The target is a DUF2835 domain-containing protein with the sequence: MPRYHLHLEISREAFLQYYSGAAAAVVARSAEGPRVRFPASALRPFVGHDGINGRFVLTVDEHNRLQSLDRVD

The starting design is a 79-residue minibinder: MSENFVLMELDTDENGKLSLLRFRVTLDGKGELIMTINMKTGKVELEIIKDVSEEQQEFAKSVGKEIWRRYQAAVEANQ

A model of the two together, with the target as the first chain:
């Protein structure tokens, strides 16, 4: 399954203050080049006091649906 | 005025930093627009879907600028 490496620096304000719907998406440029889209809810377990800051691996299926999002740093 | 701002998308740049926020905005129960904020420049662009007055457009732009300003302040506070 394709895997994409992401570096994310998203402030707590941007992530929490304005998320009110299940349909919200994150679009990020991967280290491999392509921009990838995944549900913002997948980032919720990683929200800290300073927001979301770190490196992640996104795993998708053959239809580009989210299989997992894992913090790797 | 009755308004609802729902975040639909956030984009990041190649360095992982926030570059864009996109909202669906409902105004007075019937007006609807898409608000896109360029988080690098503070530019707010509106796509009118239906039933949005010029006054409501100016209101939405002002909210978008405030969102950008608060984000810039939060970024500076984390430096």
């Amino acid at each position: 399954m394709p895997r994409y490496h992401l570096h994310l620096e998203i402030s707590r304000e941007a992530f929490l203050q304005y998320y009110s719907g299940a349909a919200a998406a994150v679009v990020a440029r991967s280290a491999e080049g392509p921009r990838v889209r995944f549900p913002a809810s997948a980032l919720r377990p990683f929200v800290g006091h300073d927001g979301i800051n770190g490196r992640f691996v996104l795993t998708v299926d053959e239809h580009n649906r989210l299989q997992s999002l894992d913090r790797v740093d | 005025m009755s308004e609802n701002f729902v975040l639909m998308e956030l984009d990041t740049d190649e360095n992982g930093k926030l570059s864009l926020l996109r909202f669906r905005v409902t105004l007075d129960g019937k007006g609807e627009l898409i608000m896109t904020i360029n988080m690098k420049t503070g530019k707010v662009e509106l796509e009118i879907i239906k039933d949005v007055s010029e006054e409501q457009q100016e209101f939405a732009k002002s909210v978008g600028k405030e969102i950008w300003r608060r984000y810039q302040a939060a970024v500076e506070a984390n430096q």

All structures and outcomes described here are computed predictions, and none is an experimental measurement.

The first mutant carries the binder substitutions Asp11Tyr, Thr12Ile and Lys17Asp, and its modelled interaction is about as strong as that of the starting design. On the binder's first strand, Ile12 adds packing against target Leu8 and Ala28, while Tyr11 gives up the salt bridge to target Arg35. In the following loop, Asp17 puts a like charge beside target Glu9, where lysine forms a salt bridge. Better packing may offset poorer charge pairing. The starting design remains the incumbent, the best design so far and the basis of the next mutant.

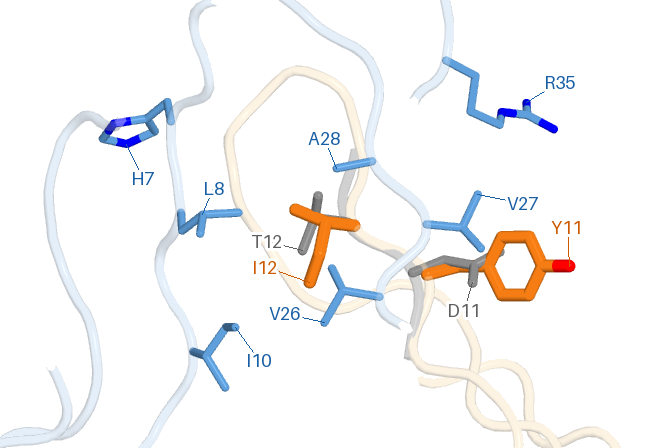
Thr12Ile and Asp11Tyr near target Leu8, Ile10, Val27 and Arg35, with old side chains in gray, new ones in orange and target residues in blue. Each close-up shows one of several predicted models, with close polar atoms joined by dashes; the description keeps to bonds found in a majority of the models.

Phe5Leu, early in the first strand, has a positive predicted effect. Phenylalanine only grazes target Ser20, and leucine makes no lasting contact with the target, so local contacts do not explain the gain. Further along the strand, binder Thr12 gains a hydrogen bond to the backbone of target Val27. Leu5 is carried forward.

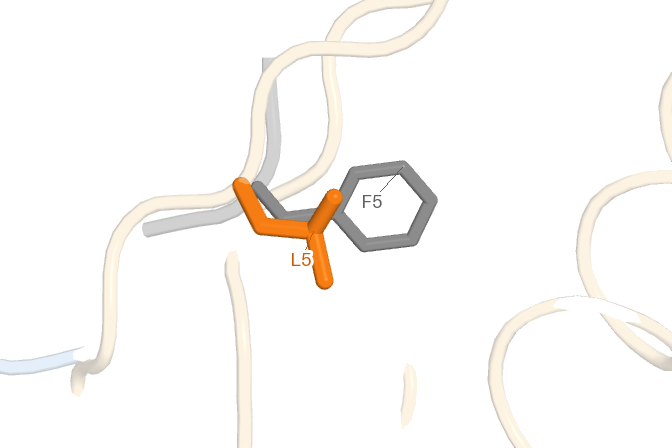
Phe5Leu, with no target residue near enough to be drawn.

With Leu7Glu, the modelled interaction gets weaker. In the incumbent, this first-strand leucine rests against target Tyr18 and Ala24, whereas glutamate only brushes target Ala23 and Arg37. Binder Leu10 also loses its contact with target Ile10. Although neighbouring residues pick up contacts, a carboxylate seems a poor replacement for leucine on this nonpolar patch, and Leu7 stays.

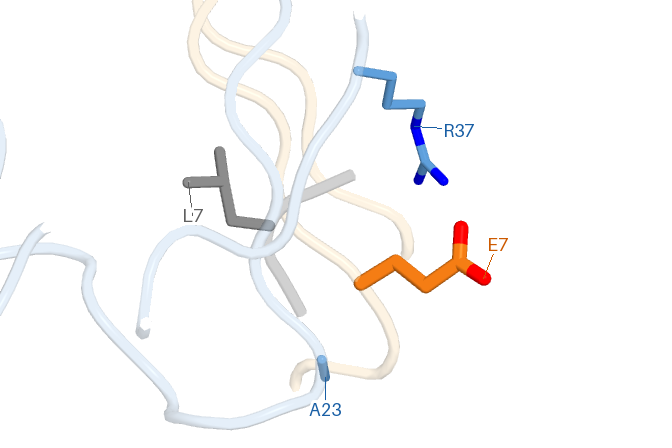
Leu7Glu beside target Ala23 and Arg37, with the old binder laid onto the new pose.

Leu10Ile leaves the modelled interaction essentially unchanged. Both residues pack against target Ile10 and hold the first strand through backbone hydrogen bonds to target Ala25 and Val27, and isoleucine also reaches target Val26. The site appears to accept either branching pattern in an aliphatic side chain of this size. The incumbent keeps Leu10.

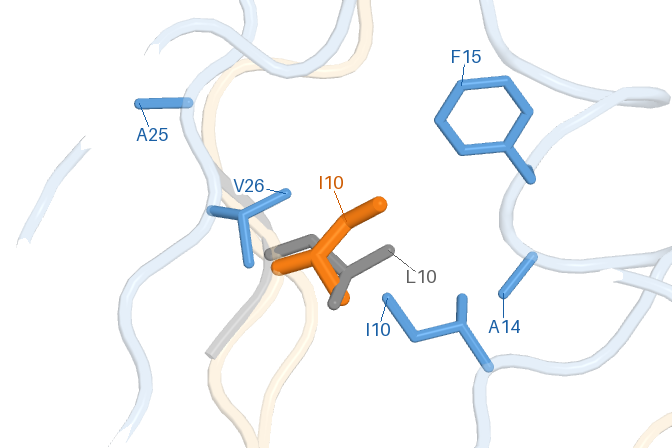
Leu10Ile among target Ile10, Phe15, Ala25 and Val26.

On the second strand, Phe23Trp has a neutral predicted effect. Phenylalanine lies against target Tyr18, which the larger indole scarcely reaches. Binder Leu10 and Leu21 gain contacts with target Tyr19 and Tyr18, respectively, while binder Leu10 and Thr12 lose theirs with target Ile10. Packing seems to be redistributed without net benefit, and Phe23 is retained.

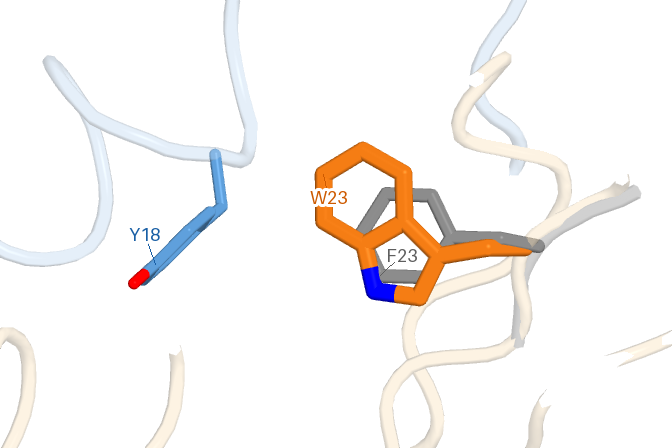
Phe23Trp next to target Tyr18, with the old binder superposed on the new pose.

Ile67Tyr, in the binder's helix, makes the modelled interaction stronger. Isoleucine packs against target Tyr18, whereas tyrosine forms a hydrogen bond to the backbone of target Glu13. Nearby, binder Tyr71 gains a hydrogen bond to the backbone of target Ser11 and packing against target Glu13, and binder Leu10 now meets target Phe15. The two phenolic side chains plausibly anchor the helix more firmly. This mutant becomes the incumbent.

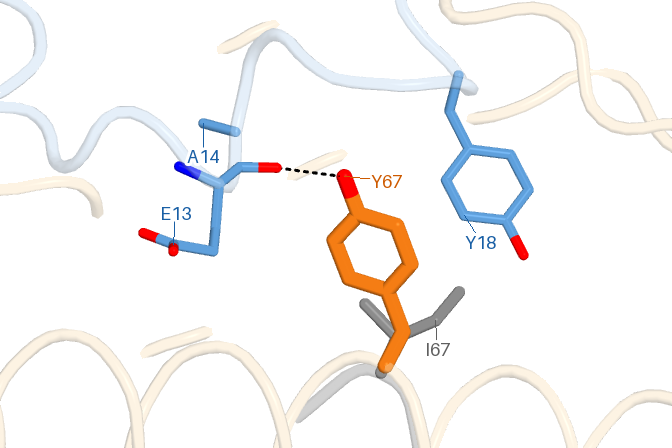
Ile67Tyr near target Glu13, Ala14 and Tyr18.

Together, Val6Glu, Met8Leu and Leu10Asp have a strongly negative predicted effect. The mutant cannot be placed reliably on the target, so its contacts are unknown. In the incumbent, Val6 is peripheral, Met8 pairs through its backbone with target Ala25, and Leu10 sits against target Ile10 and Phe15. Burying aspartate in that hydrophobic site is a likely cost, though the three substitutions are not separated here. None is kept.

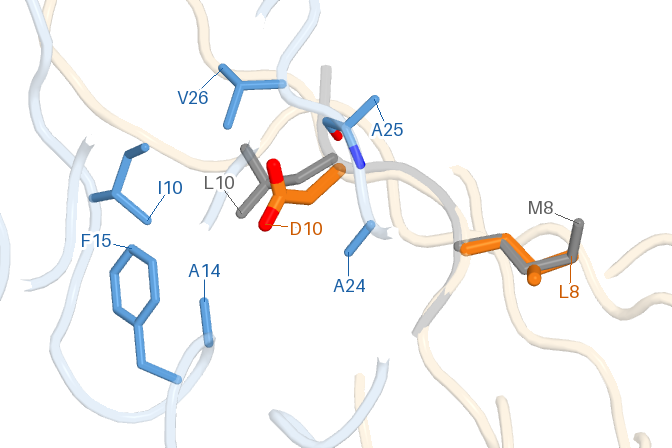
Leu10Asp and Met8Leu near target Ile10, Phe15 and Ala25, with the mutant laid onto the incumbent's pose.

Near the end of the helix, Asn78Phe weakens the modelled interaction. Asparagine makes only glancing contact with target Ser11, while phenylalanine lies against target Asp50, a charged partner ill suited to a nonpolar ring. The hydrogen bond from binder Tyr67 to target Glu13 also disappears. These changes may outweigh the extra packing gained by binder Leu7 and Leu10, and Asn78 remains.

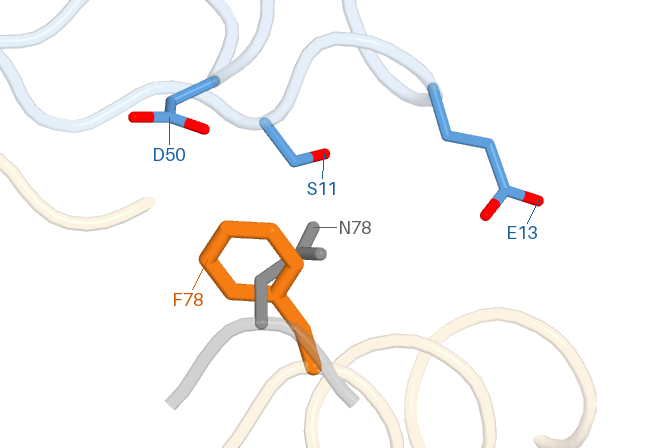
Asn78Phe with target Ser11, Glu13 and Asp50.

The modelled interaction gets much weaker with Leu10Val. Valine preserves the backbone hydrogen bonds to target Ala25 and Val27 and touches target Val26, but it no longer reaches target Ile10 or Phe15. Binder Tyr71 also loses its hydrogen bond to target Ser11 and its packing on target Glu13. Since isoleucine is tolerated here and is also beta-branched, valine's smaller size is the more probable cause. Leu10 is kept.

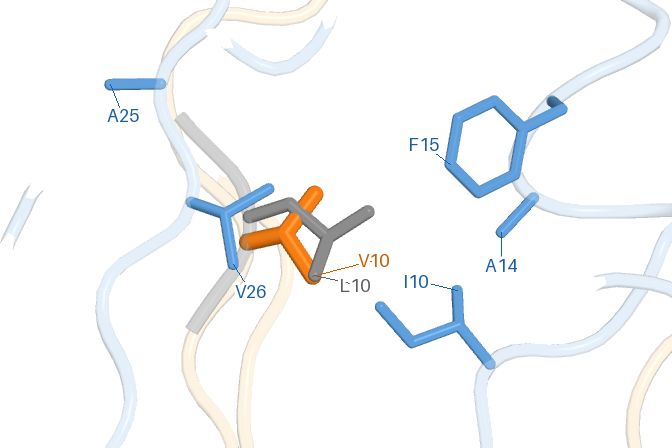
Leu10Val among target Ile10, Phe15, Ala25 and Val26.

For the mutant combining Leu5Ala, Glu9Lys and Asp11Asn, the predicted effect is large and negative. No dependable binding pose emerges. In the incumbent, binder Glu9 and Asp11 form salt bridges with target Arg37 and Arg35, while Leu5 only skims target Tyr18. Removing both acids and placing lysine opposite an arginine probably spoils the charge complementarity, although no single substitution can be blamed. The incumbent stands.

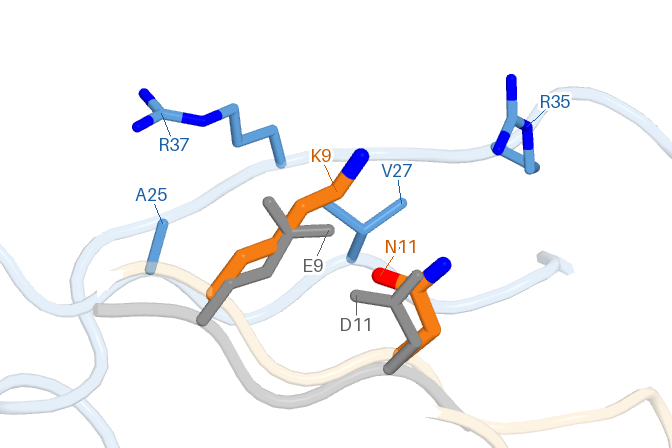
Glu9Lys and Asp11Asn near target Val27, Arg35 and Arg37.

Leu7Met, Asp11Glu and Phe23Gln jointly give a weaker modelled interaction. Glu11 preserves the packing on target Val27 and the salt bridge to target Arg35, and neither residue at position 23 has a stable target contact. Met7, however, loses leucine's packing against target Ala24. The binder shifts, and despite some new contacts, its Leu10 leaves target Ile10 and Phe15 and its Thr12 leaves target Ile10. That lost packing may account for the result, and the mutant is set aside.

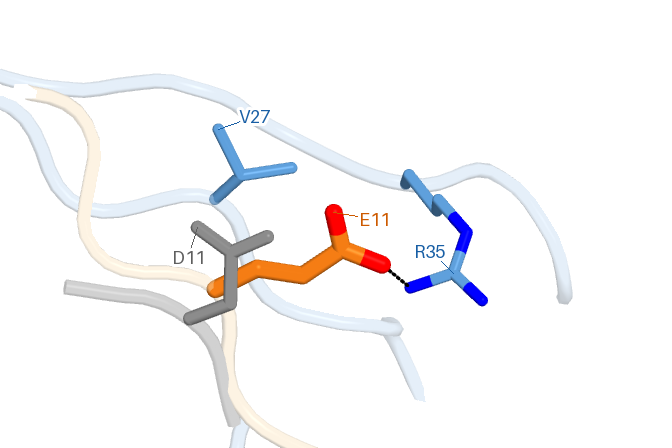
Asp11Glu beside target Val27 and Arg35.

The predicted effect of Leu10Phe, Glu14Asp and Ala74Gln is negative. Each adds a local contact: Phe10 reaches target Val26, Asp14 in the loop forms a salt bridge with target Arg29, and Gln74 in the helix hydrogen-bonds to target Gln17. However, binder Tyr67 and Tyr71 both lose their hydrogen bonds to the target backbone. The added contacts may come at the expense of the helix's fit, and none of these substitutions is carried forward.

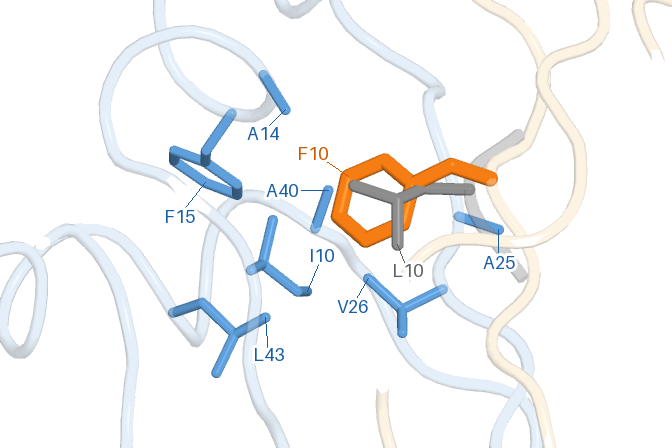
Leu10Phe surrounded by target Ile10, Phe15, Val26, Ala40 and Leu43.

When Leu10Tyr, Thr12Val and Arg70Ile are combined, the modelled interaction gets far weaker. The pose is too uncertain to assign new contacts. In the incumbent, Leu10 and Thr12 together cover target Leu8, Ile10 and Phe15, while Arg70 in the helix has only marginal contact with target Tyr18. Tyrosine may be too bulky and polar for position 10, but the other substitutions could also contribute. The incumbent is unchanged.

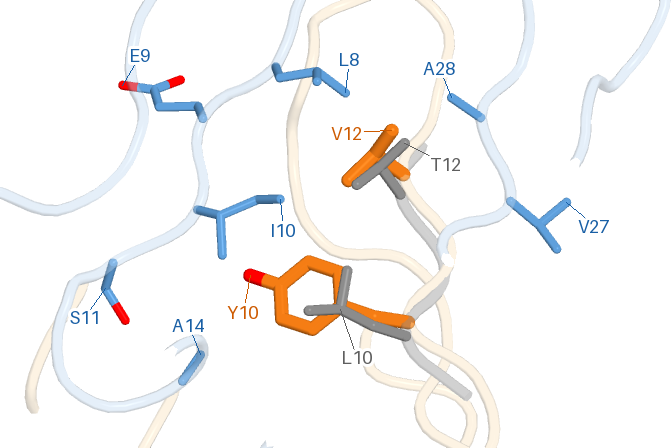
Leu10Tyr and Thr12Val near target Leu8, Ile10, Ala14 and Val27.

On its own, Met8Leu strengthens the modelled interaction. Both residues make the same backbone hydrogen bond with target Ala25, and binder Leu10 actually loses its packing on target Ile10 and Phe15, so the contacts offer no explanation. The result does suggest that Met8Leu is not the harmful member of the earlier combination with Val6Glu and Leu10Asp. Leu8 joins the incumbent.

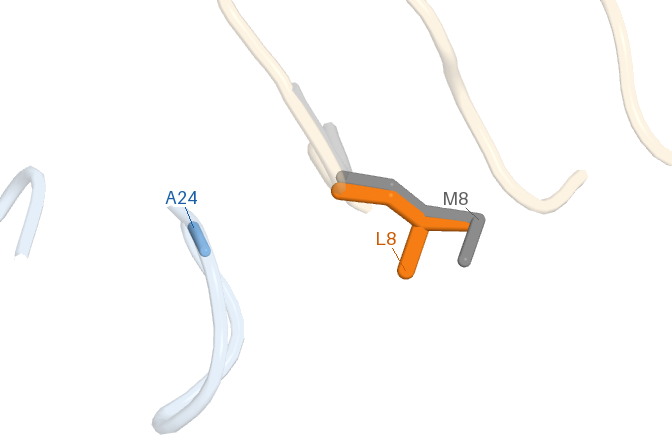
Met8Leu next to target Ala24.

Leu21Arg, on the second strand, has a markedly negative predicted effect. Leucine has no persistent target contact, whereas arginine packs against target Ala14 and hydrogen-bonds to its backbone. At the same time, binder Tyr67 and Tyr71 lose their hydrogen bonds to the backbone of target Glu13 and Ser11. The long arginine side chain may compete with the tyrosines for this stretch of the target. The mutant is not adopted.

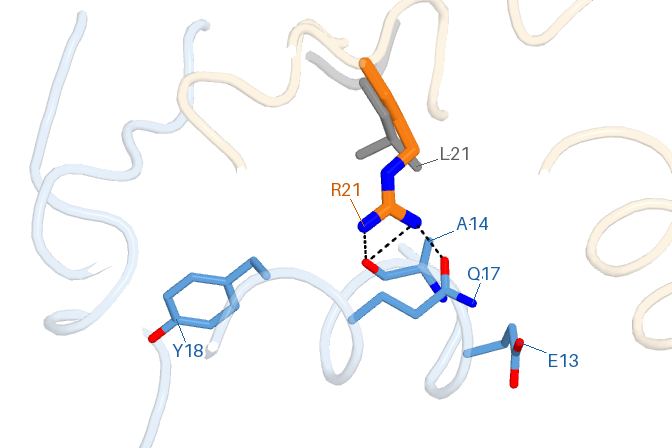
Leu21Arg near target Glu13, Ala14, Gln17 and Tyr18.

With Asp11Glu, Leu21Arg and Tyr67Ile together, the modelled interaction gets stronger. Glu11 forms a salt bridge with target Arg35, which Asp11 lacks in the current incumbent. Arg21 now only brushes target Glu13, Ala14 and Gln17. Ile67 keeps the packing on target Tyr18 without tyrosine's hydrogen bond, and binder Tyr71 loses its contacts with target Ser11 and Glu13. Meanwhile, binder Leu5 packs against target Tyr18, and binder Leu7 gains a backbone hydrogen bond with that residue and packing on target Tyr19.

The contrast with Leu21Arg alone suggests that arginine's effect depends on its surroundings, perhaps on the smaller residue at position 67. The gain cannot be assigned to one substitution, and all three pass into the new incumbent.

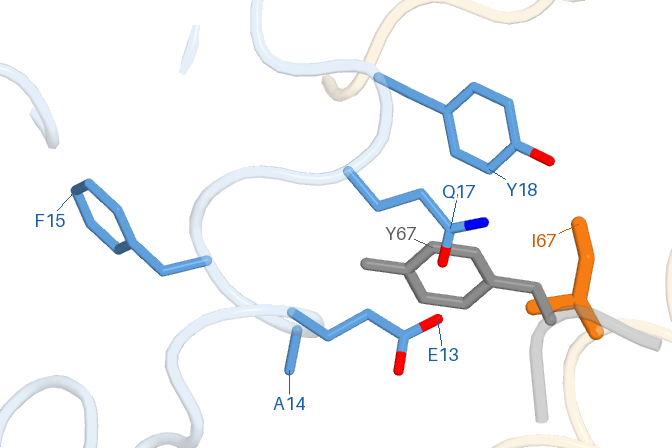
Tyr67Ile near target Glu13, Ala14, Gln17 and Tyr18.

A mutant bearing Leu8Phe, Leu18Ala and Phe23Leu shows a much weaker modelled interaction. It has no well-defined position on the target. In the incumbent, Leu8 pairs with the backbone of target Ala25, Leu18 in the loop lightly touches target Glu9 and Ala14, and Phe23 lies against target Tyr18. Resizing these hydrophobic residues could disturb either the interface or the binder's own core, and the cause remains unresolved. All three substitutions are dropped.

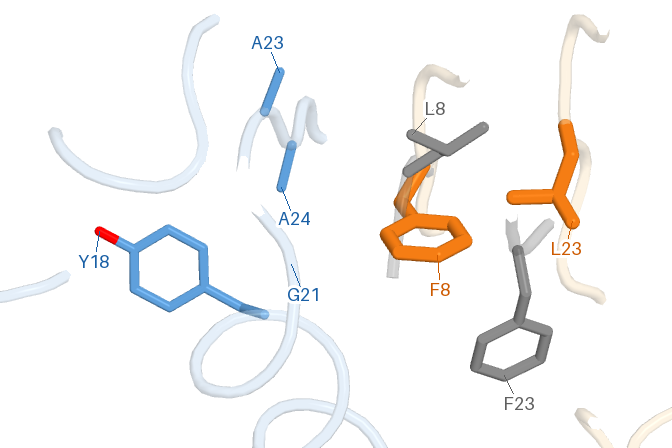
Leu8Phe and Phe23Leu with target Tyr18, Gly21, Ala23 and Ala24.

The predicted effect of Phe23Asp is strongly negative. Aspartate loses the ring's packing against target Tyr18 and finds no steady partner. Binder Leu5 also loses its packing on target Tyr18, binder Leu7 its backbone hydrogen bond to that residue, and binder Leu10 its contact with target Phe15. Given that tryptophan is tolerated in an earlier background, position 23 seems to need hydrophobic bulk to support this cluster. Phe23 stays.

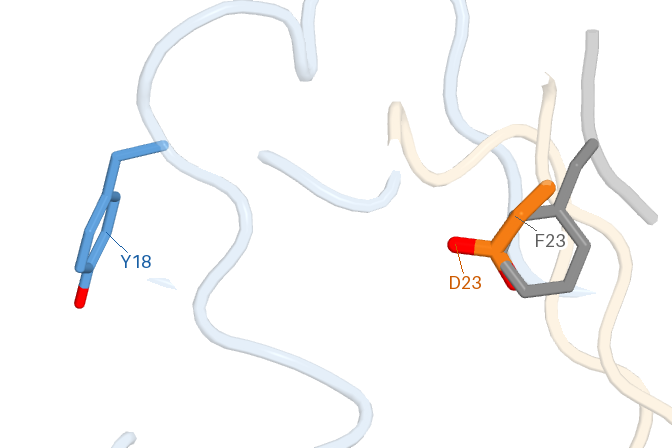
Phe23Asp beside target Tyr18.

Val6Lys, Leu10Ile and Glu11Tyr produce no appreciable change in the modelled interaction. Lys6, like valine, remains at the fringe of target Tyr18 and Ser20, and the new isoleucine reproduces leucine's packing and backbone hydrogen bonds. Tyr11 still lies on target Val27 but cannot form the salt bridge with target Arg35. Gains elsewhere, including a hydrogen bond between the backbone of binder Leu7 and target Ser20, may compensate. The incumbent is retained.

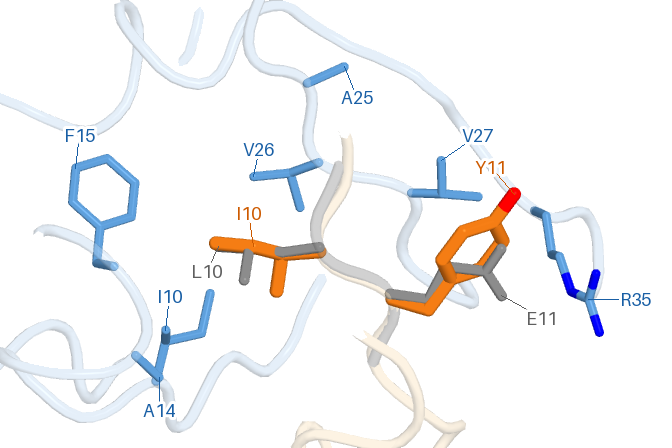
Leu10Ile and Glu11Tyr near target Ile10, Phe15, Val27 and Arg35.

The best design of the series differs from the start by Phe5Leu, Met8Leu, Asp11Glu and Leu21Arg, and its modelled interaction is far stronger, with a confidently predicted interface. Its sequence is: MSENLVLLELETDENGKLSLRRFRVTLDGKGELIMTINMKTGKVELEIIKDVSEEQQEFAKSVGKEIWRRYQAAVEANQ

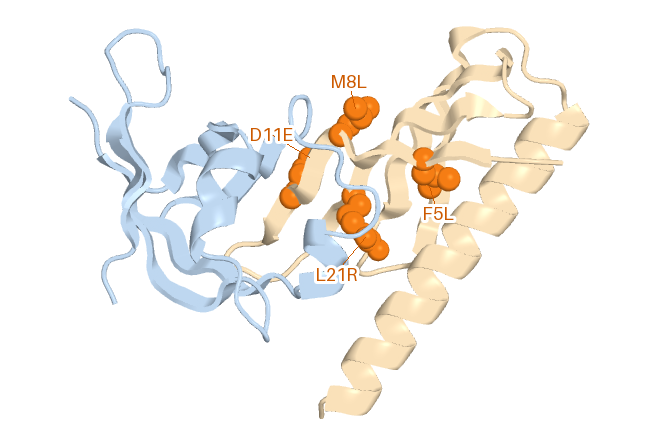
The final complex, with the target in pale blue, the binder in pale orange and the side chains that differ from the start as orange spheres.

Against this target, the predictions favor a binder strand whose residues 7, 8, 10 and 12 make backbone hydrogen bonds with target Tyr18, Ala25 and Val27. Binder position 10 is best filled by leucine or isoleucine, which can reach target Ile10 and Phe15. Target Tyr18 is best met by a hydrophobic cluster, here binder Leu5, Leu7, Phe23 and Ile67, and leucine is preferred to methionine at position 8. Acidic residues at binder positions 9 and 11 complement target Arg37 and Arg35, and binder Lys17 complements target Glu9, although the salt bridges from positions 11 and 17 can be lost in combined mutants without a net predicted cost.

The predictions disfavor valine at binder position 10, acids at positions 7 and 23, and phenylalanine at position 78. With less certainty, since they appear only in combinations, they also disfavor aspartate or an aromatic ring at position 10 and the loss of both acids at positions 9 and 11. Binder positions 21 and 67 are best chosen together: Tyr67 is favored alongside Leu21, whereas Arg21 is favored only in the company of Ile67 and Glu11.